Engineer: The target is a bacterial IraD/Gp25-like domain-containing protein: MVRQEQDVEEAIKIILLTRKGERPMRPEFGSDLHRLVFDPNDATSAGMAKRFVMEALARWEPRIEVTDVEAWADVADPGRLILSIHYQFLSTNSIRNLVFPYYVIPGEE

The starting antibody Fv, numbered sequentially along each chain: VH: QVQLKQSGPGLVQPSQSLSITCTVSGFSLTDYLVHWVRQSPGKGLEWLGVIDDEGNTLYNTPFTSRLSINKDNSKSQVFFKMNSLQSNDTAIYYCARAYDKNSDAFDYWGQGTLVTVSA VL: DILLTQSPVILSVSPGERVSFSCRASQSINFLLHWYQQRTNGSPRLLIKYTEFKADGIPSRFSGSGSGTDFTLSINSVESEDIADYYCQQESGYPLTFGAGTKLELK

A model of the two together, with the target as the first chain:
């Protein structure tokens, strides 16, 4: 139980943090989240983040169904977006929430 | 129990060809990528190439003209062939499994094949 | 090609000490870095994948951190079985490349 859930959480992070095109043998793998670096509007970035997360996980993590994605600017670190991903394990129908930070604007451009 | 077992010659004359067979068990070659890596005192660990789950290959540029990787999914075997060996090709040659189709982390390695190219 | 520079070349420590291994990339590799242990006469053994995720069966004393160009493998209390060579490997670009390794030895 805990091990299988930990494995899915690791996979979600790997999928979302991998930029599409980083893998020549698998250029479609990953997400478009890295494109948020070019968006100065936090509200627009949150909406795009939701779309990019749902598209990536629907394609690359078949063990789950994403039910909702929320995103908001980190008050303590405005270069960082907090992602809250609600998903359901298809095998057990268990519902989970993964919260992790994503840097929208790298430390330098 | 995932295993990669290697066979092939240990002593090779200059300009001859090297052939190594990597026989896998505990997983299917239709589900995983297999890479080849060699290790030598002069260059350390050096990636040579990969064969993917569909049989497509990618080789490290210096080896493109003399390296051939093939497989037989039904026999669970990956075949490594390298032509025109010279003394600087003396190394331990490994086959290694990538963690999953979308990863290049090598979670299981063969035992290695020591290849000595006589001077 | 992406160059991985490991430092130091040799780490000499006493049992029970904390040790850290450095790997620096010539360009950003995001989080796409893996760590391997190789004991004398053995094949490489995957320790840490993707900067921080321990492979199956790896003791809790091992951990990894970093991002971008600077990465660290740590052992919080060295044991005699940890005597080995340690290598980093990137998967951000082809060809895949390895560091030259850091040798861990006991005083």
């Amino acid at each position: 139980m805990v091990r299988q859930e930990q494995d899915v959480e690791e996979a979600i992070k790997i999928i979302l943090l991998t930029r599409k095109g980083e893998r020549p043998m698998r250029p479609e793998f990953g997400s478009d989240l890295h494109r948020l670096v070019f968006d100065p509007n936090d509200a627009t970035s949150a909406g795009m983040a939701k779309r990019f997360v749902m598209e990536a996980l629907a394609r690359w993590e078949p063990r789950i169904e994403v039910t909702d994605v929320e995103a908001w600017a980190d008050v303590a670190d405005p270069g960082r977006l907090i992602l809250s991903i609600h998903y359901q394990f298809l095998s057990t129908n268990s519902i989970r929430n993964l919260v992790f930070p994503y840097y929208v604007i790298p430390g330098e451009e | 129990q995932v295993q990669l077992k290697q066979s092939g010659p240990g002593l090779v004359q200059p300009s001859q060809s090297l052939s190594i067979t990597c026989t896998v068990s505990g997983f299917s070659l239709t589900d995983y990528l297999v890479h080849w890596v060699r290790q030598s005192p002069g260059k350390g660990l050096e990636w040579l190439g990969v064969i993917d789950d569909e049989g497509n290959t990618l080789y490290n540029t210096p080896f493109t003209s003399r390296l051939s990787i093939n497989k037989d999914n039904s026999k669970s075997q990956v075949f490594f062939k390298m032509n025109s060996l010279q003394s600087n090709d003396t190394a331990i040659y490994y086959c290694a499994r990538a963690y999953d189709k979308n990863s290049d982390a090598f979670d299981y390695w063969g035992q290695g094949t020591l290849v000595t190219v006589s001077a | 090609d992406i160059l991985l520079t490991q430092s130091p070349v040799i780490l000499s420590v006493s049992p029970g000490e904390r040790v850290s291994f450095s790997c620096r990339a010539s360009q950003s590799i995001n989080f796409l870095l893996h760590w391997y242990q190789q004991r004398t006469n053995g094949s490489p053994r995957l320790l840490i994948k993707y900067t921080e995720f321990k492979a199956d069966g790896i003791p809790s004393r091992f951990s990894g951190s970093g991002s971008g160009t600077d990465f660290t493998l740590s052992i919080n209390s060295v044991e005699s079985e940890d005597i080995a060579d340690y290598y980093c490997q990137q998967e951000s670009g082809y060809p895949l490349t390895f560091g030259a390794g850091t040798k861990l030895e006991l005083k």

Analyst: All structures and binding effects here are computational predictions, with no experimental measurements behind them.

Engineer: With H: and L: marking our heavy and light chains, and target residues unprefixed, how do H: asparagine 102 to glycine, L: tyrosine 50 to arginine and L: phenylalanine 53 to asparagine alter recognition?

Analyst: Predicted recognition worsens sharply. In the starting design, H:Asn102 makes a backbone hydrogen bond to Arg23 and packs against Phe29, L:Tyr50 touches Ile14 and hydrogen-bonds to Arg23, and L:Phe53 lies against Glu10 and Lys13. The candidate has no reliable pose, and no single mutation can be blamed.

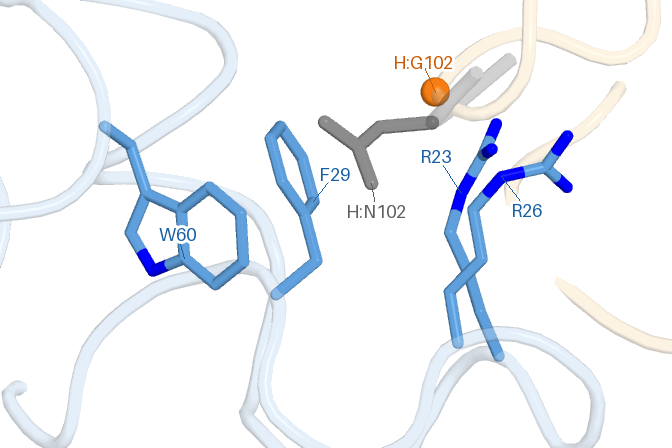
H: asparagine 102 to glycine near Arg23 and Phe29, with the old side chain gray, the new orange and target residues blue. The close-ups each come from a single predicted structure, whose polar contacts are dashed; the discussion ignores those that don't recur across predictions.

Engineer: Do H: leucine 33 to glycine, H: asparagine 102 to glycine and L: phenylalanine 31 to leucine improve complementarity?

Analyst: No, predicted binding is far worse, again without a dependable pose. H:Leu33 only grazes Arg26, but L:Phe31 covers Ile14, Leu17 and Thr18. Both candidates so far remove H:Asn102, which is suggestive but inconclusive.

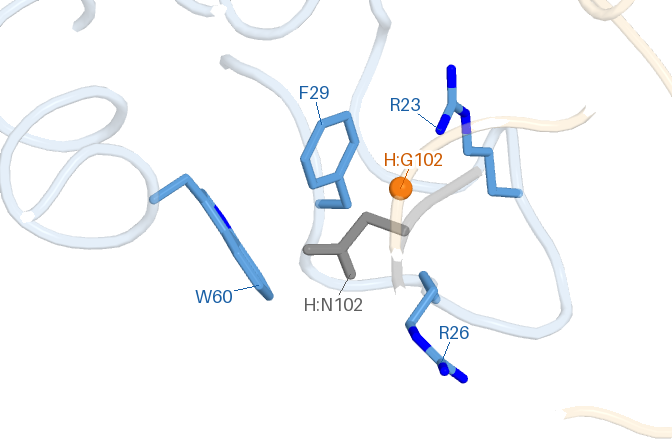
H: asparagine 102 to glycine beside Arg23, Arg26, Phe29 and Trp60.

Engineer: Would H: leucine 33 to isoleucine hurt the binder's grip?

Analyst: No, predicted binding holds about steady. Either side chain just brushes Arg26, so the branching probably matters little. The starting sequence remains the working design.

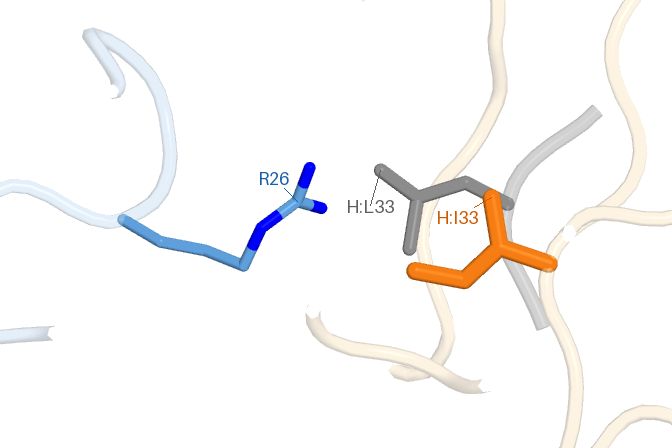
H: leucine 33 to isoleucine beside Arg26.

Engineer: How does H: asparagine 102 to aspartate alter recognition?

Analyst: Predicted recognition worsens. The pose becomes uncertain, so the contacts with Arg23 and Phe29 can no longer be assigned. Aspartate is nearly the same shape, which suggests that this CDR-H3 position prefers a neutral amide despite the arginines nearby.

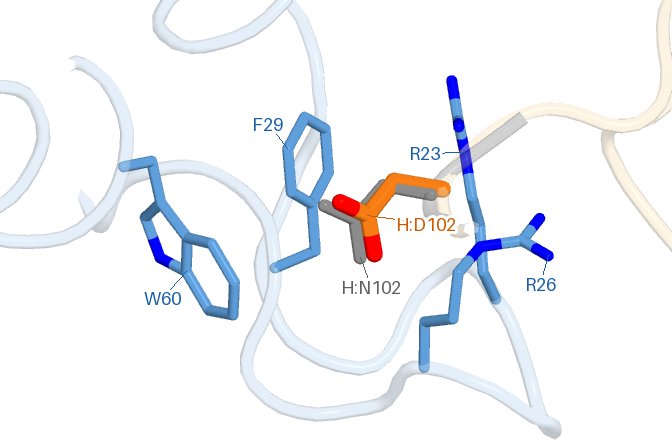
H: asparagine 102 to aspartate near Arg23, Arg26 and Phe29.

Engineer: Do H: serine 103 to threonine, L: leucine 32 to lysine and L: tyrosine 50 to phenylalanine improve complementarity?

Analyst: Yes, predicted binding improves, and this becomes the working design. In CDR-L1, L:Leu32 merely packs against Glu22, whereas lysine forms a salt bridge with it and hydrogen-bonds to Thr18. H:Thr103 reaches Ile14, where serine only skims Arg23. L:Phe50 keeps Ile14 but gives up the bond to Arg23. Pairing a charge with Glu22 plausibly helps, though the credit cannot be divided.

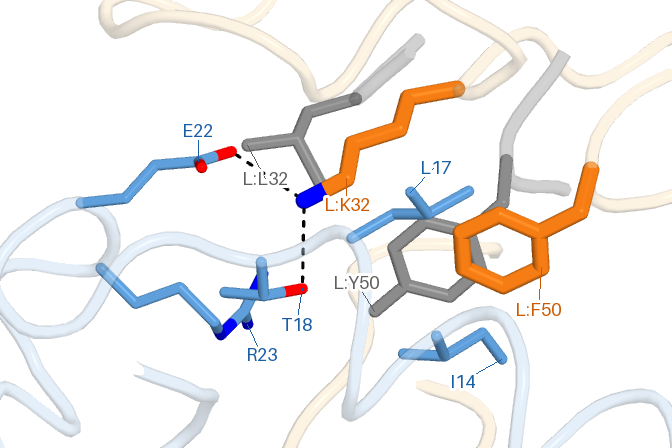
L: leucine 32 to lysine and L: tyrosine 50 to phenylalanine, with Ile14, Thr18, Glu22 and Arg23.

Engineer: Would L: serine 92 to arginine hurt the grip?

Analyst: No, it is predicted to improve it, and we carry it forward. Serine hardly reaches Glu22, while the long arginine lies against it from CDR-L3. That packing may outweigh the nearby positive charge of Arg19. Elsewhere, H:Lys101 gains contact with Arg26 and H:Tyr99 loses a hydrogen bond to Asp7.

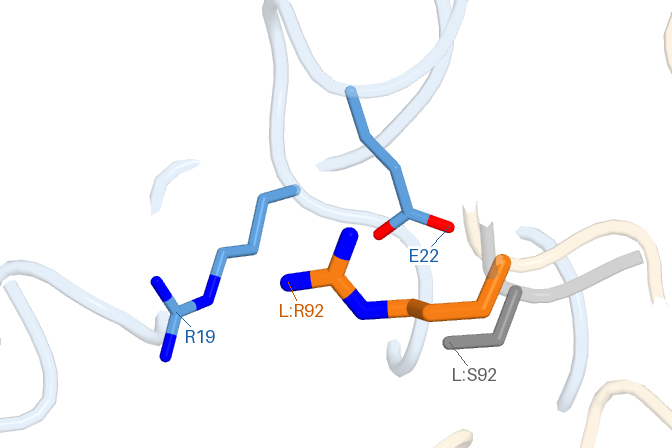
L: serine 92 to arginine near Arg19 and Glu22.

Engineer: How does L: phenylalanine 31 to histidine alter recognition?

Analyst: Predicted recognition worsens. Phenylalanine spans Ile14 and Leu17 on a target helix, while histidine keeps only Leu17. A smaller, more polar ring probably covers this hydrophobic patch less well.

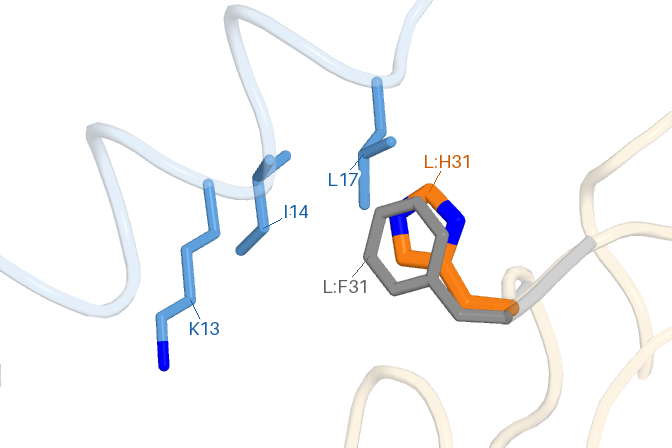
L: phenylalanine 31 to histidine beside Ile14 and Leu17.

Engineer: Does H: aspartate 104 to asparagine improve complementarity?

Analyst: No, predicted binding worsens. Aspartate forms a salt bridge with Arg23, while asparagine makes no lasting target contact. L:Lys32 also ends up near Arg23, positive beside positive. With the shape almost unchanged, the missing negative charge is the likely cause.

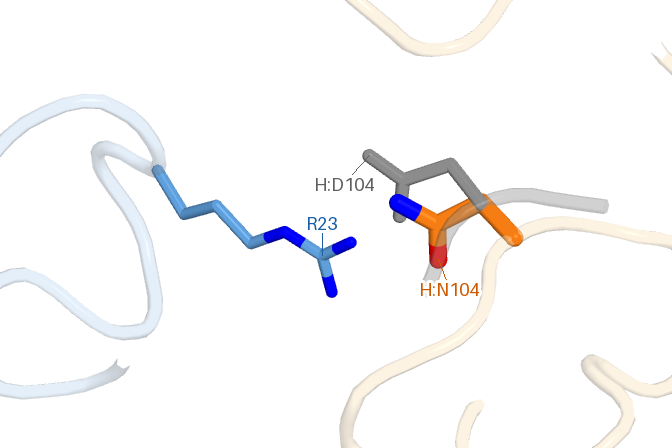
H: aspartate 104 to asparagine beside Arg23.

Engineer: Would H: leucine 58 to arginine, L: asparagine 30 to aspartate and L: phenylalanine 53 to leucine hurt the grip?

Analyst: Yes, they are expected to weaken binding. H:Arg58 retains the packing on Pro24 and Met25, and L:Leu53 still meets Glu10. L:Asn30 only grazes Leu17, but aspartate brings a negative charge close to Glu22. Repulsion may contribute, though it is not isolated.

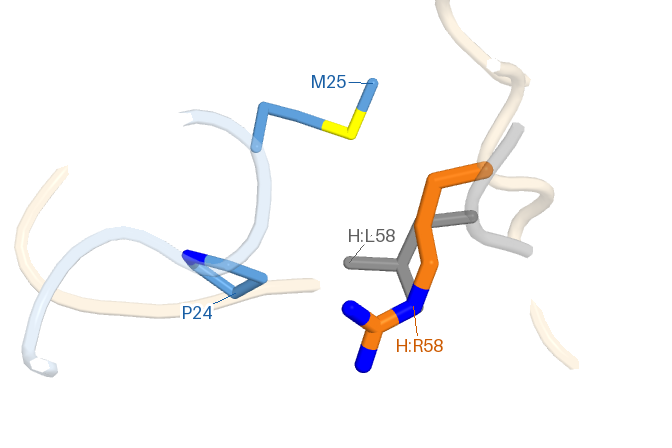
H: leucine 58 to arginine beside Pro24 and Met25.

Engineer: How do L: lysine 32 to tyrosine, L: phenylalanine 50 to tyrosine and L: arginine 92 to serine alter recognition?

Analyst: Predicted recognition worsens, and the pose shifts. L:Tyr32 packs against Thr18, Glu22 and Arg23, but swaps the Glu22 salt bridge for a hydrogen bond. L:Tyr50 stays on Ile14, while L:Ser92 leaves Glu22. Removing both positive side chains around that glutamate is a plausible cost.

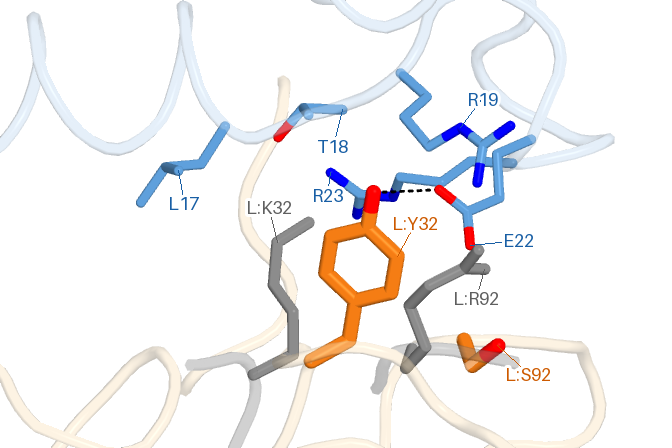
L: lysine 32 to tyrosine and L: arginine 92 to serine, with Thr18, Arg19, Glu22 and Arg23.

Engineer: Does H: threonine 103 to glutamate improve complementarity?

Analyst: Yes, predicted binding improves, giving a new working design. Threonine now only skims Ile14 and Arg23, whereas glutamate packs against Ile14, and H:Tyr99 regains its bond to Asp7. The glutamate forms no salt bridge, so any benefit from its charge near Arg23 is an inference.

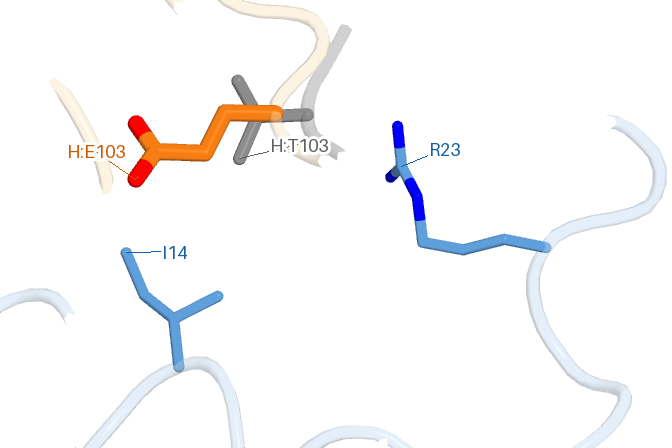
H: threonine 103 to glutamate near Ile14 and Arg23.

Engineer: Would H: valine 50 to serine, H: aspartate 52 to asparagine and H: aspartate 107 to valine hurt the grip?

Analyst: No, they are predicted to improve it, and all three join the working design. In CDR-H2, H:Asn52 keeps aspartate's packing on Met25 and adds a hydrogen bond to its backbone, perhaps because an amide can donate one. H:Ser50 largely withdraws from Met25, while H:Leu33 settles against Met25 and Arg26. H:Glu103 trades Ile14 for a backbone hydrogen bond to Arg23. Position 107 has no stable target contact either way, and the gain belongs to the set.

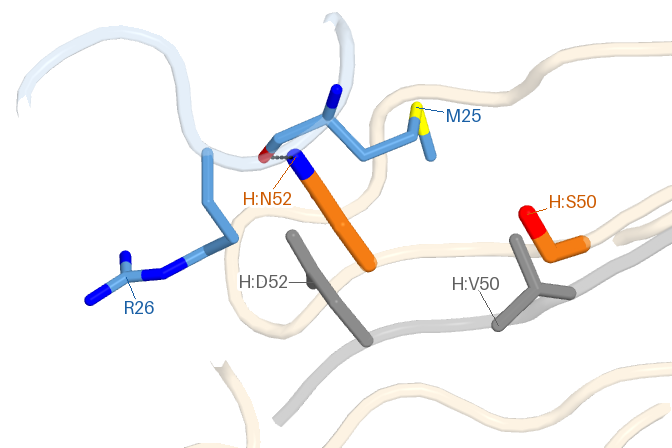
H: aspartate 52 to asparagine and H: valine 50 to serine, with Met25 and Arg26.

Engineer: How do H: aspartate 104 to isoleucine, L: phenylalanine 50 to asparagine and L: arginine 92 to glutamate alter recognition?

Analyst: Predicted recognition worsens greatly. H:Ile104 loses the Arg23 salt bridge, and L:Asn50 scarcely reaches Ile14, which the ring covers. L:Glu92 gains a salt bridge with Arg19 but sits near the like-charged Glu22. The new pairing apparently cannot offset the rest.

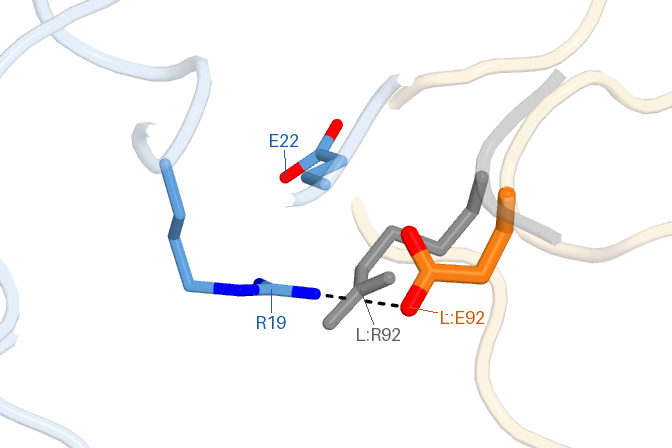
L: arginine 92 to glutamate near Arg19 and Glu22.

Engineer: Do H: leucine 58 to isoleucine, L: asparagine 30 to aspartate and L: phenylalanine 53 to tryptophan improve complementarity?

Analyst: No, predicted binding worsens. H:Ile58 keeps Pro24 and Met25, and L:Trp53 meets Glu10, Lys13 and Ile14 just as phenylalanine does. L:Asp30 loses asparagine's contact with Glu109. Elsewhere, H:Asn102 loses its bond to Arg23 and H:Leu33 its packing. Both candidates with L:Asp30 fare worse, but both carry other mutations.

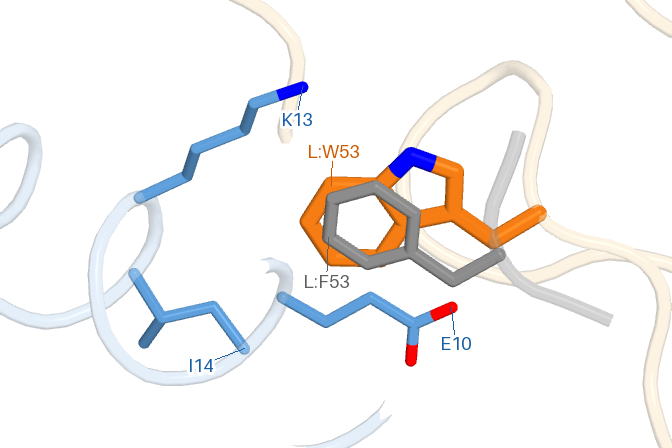
L: phenylalanine 53 to tryptophan beside Glu10, Lys13 and Ile14.

Engineer: Would H: leucine 33 to glycine, H: serine 50 to valine and L: tyrosine 94 to serine hurt the grip?

Analyst: No, predicted binding stays about level, and the working design stands. H:Gly33 gives up Met25 and Arg26, L:Ser94 loosens the contact with Pro24, and H:Val50 grazes Met25 as serine does. H:Asn52 and H:Glu103 lose their hydrogen bonds, while L:Asn30 gains one to the Leu17 backbone. The lost contacts may be dispensable, or the effects may cancel.

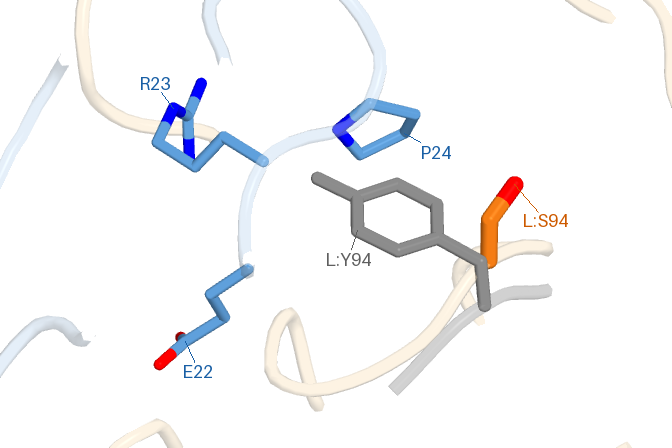
L: tyrosine 94 to serine near Glu22, Arg23 and Pro24.

Engineer: How does L: arginine 92 to lysine alter recognition?

Analyst: Predicted recognition worsens. Lysine still packs against Glu22, avoids Arg19 and even forms a salt bridge with Glu109, though L:Phe53 loses Lys13. The contacts do not really explain this, but positive charge alone seems insufficient here.

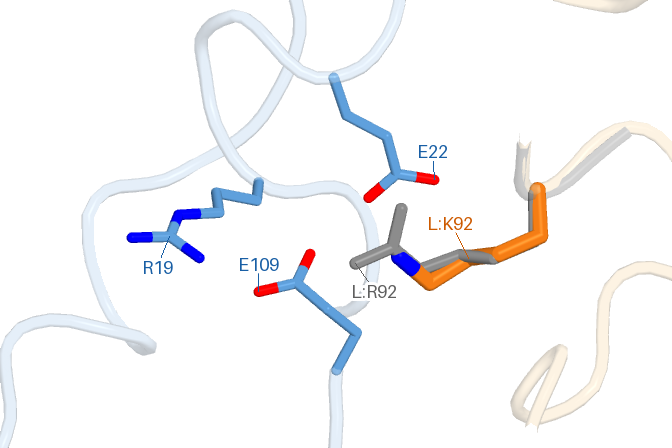
L: arginine 92 to lysine with Arg19, Glu22 and Glu109.

Engineer: Do H: asparagine 52 to leucine, L: isoleucine 29 to lysine and L: phenylalanine 53 to leucine improve complementarity?

Analyst: No, predicted binding is much worse, and the binder moves on the target. H:Leu52 touches Met25 but loses the hydrogen bond to its backbone. L:Lys29 reaches the target's Tyr103, where isoleucine has no firm contact. L:Leu53 keeps only Glu10, and L:Phe31 slips off Ile14. Poorer coverage of that helix may be part of the cost.

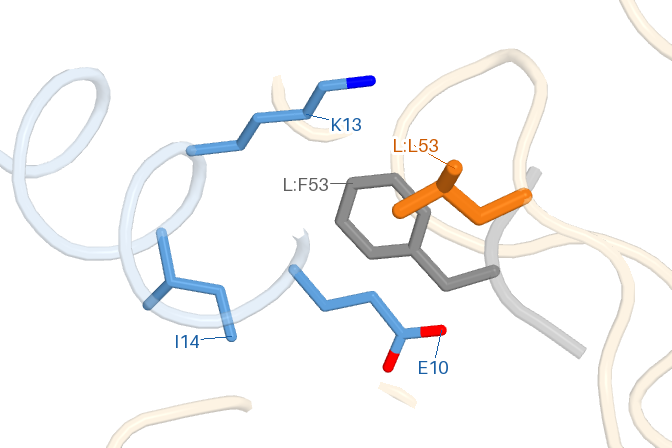
L: phenylalanine 53 to leucine beside Glu10, Lys13 and Ile14.

Engineer: Would H: glutamate 103 to arginine hurt the grip?

Analyst: Yes, it is predicted to weaken binding severely. Arginine packs against Ile14 but loses the backbone hydrogen bond to Arg23, and L:Phe53 comes away from Lys13 and Ile14. Glutamate beats both threonine and arginine here, which fits a preference for negative charge near Arg23.

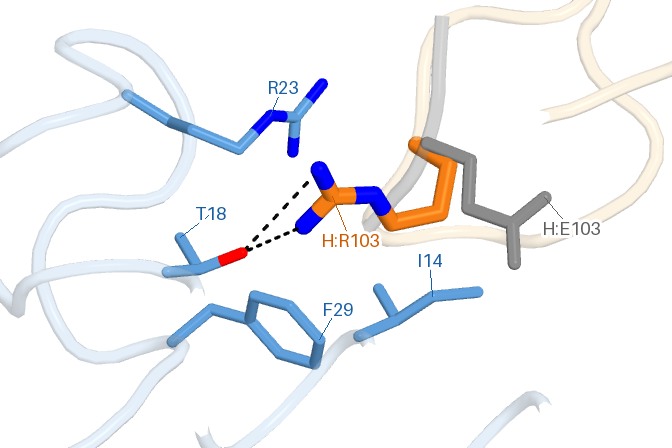
H: glutamate 103 to arginine with Ile14, Thr18, Arg23 and Phe29.

Engineer: Which design comes out best overall?

Analyst: The working design from the twelfth candidate. It differs from the start at H:Ser50, H:Asn52, H:Glu103, H:Val107, L:Lys32, L:Phe50 and L:Arg92, and is predicted to bind far better, with a confidently modelled interface.

Its sequence is: VH: QVQLKQSGPGLVQPSQSLSITCTVSGFSLTDYLVHWVRQSPGKGLEWLGSINDEGNTLYNTPFTSRLSINKDNSKSQVFFKMNSLQSNDTAIYYCARAYDKNEDAFVYWGQGTLVTVSA VL: DILLTQSPVILSVSPGERVSFSCRASQSINFKLHWYQQRTNGSPRLLIKFTEFKADGIPSRFSGSGSGTDFTLSINSVESEDIADYYCQQERGYPLTFGAGTKLELK

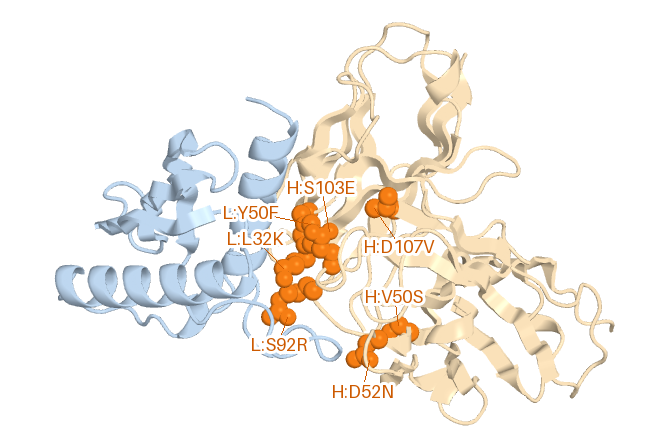
The final complex, with the target pale blue, the binder pale orange and side chains that differ from the start as orange spheres.

Engineer: What does this target want from a binder?

Analyst: The predictions favor acidic side chains around Arg23: H:Asp104 as a salt bridge partner and H:Glu103 nearby, with neutral H:Asn102 beside them. L:Glu91 also pairs with Arg23, and H:Asp53 with Arg26, though neither is varied. Next door, Glu22 appears to want positive partners, L:Lys32 and specifically arginine at L:92.

On the helix bearing Ile14 and Leu17, the predictions favor hydrophobic rings, most clearly L:Phe31, with less direct support for L:Phe50 and L:Phe53. Around Pro24 and Met25, H:Asn52 and H:Leu58 supply contacts, but their individual worth is unresolved, and H:33 seems tolerant.

They argue against neutralising H:Asp104, putting aspartate at H:102 or arginine at H:103, and making L:31 more polar. More tentatively, they disfavor acids near Glu22. An added salt bridge does not by itself guarantee better predicted binding.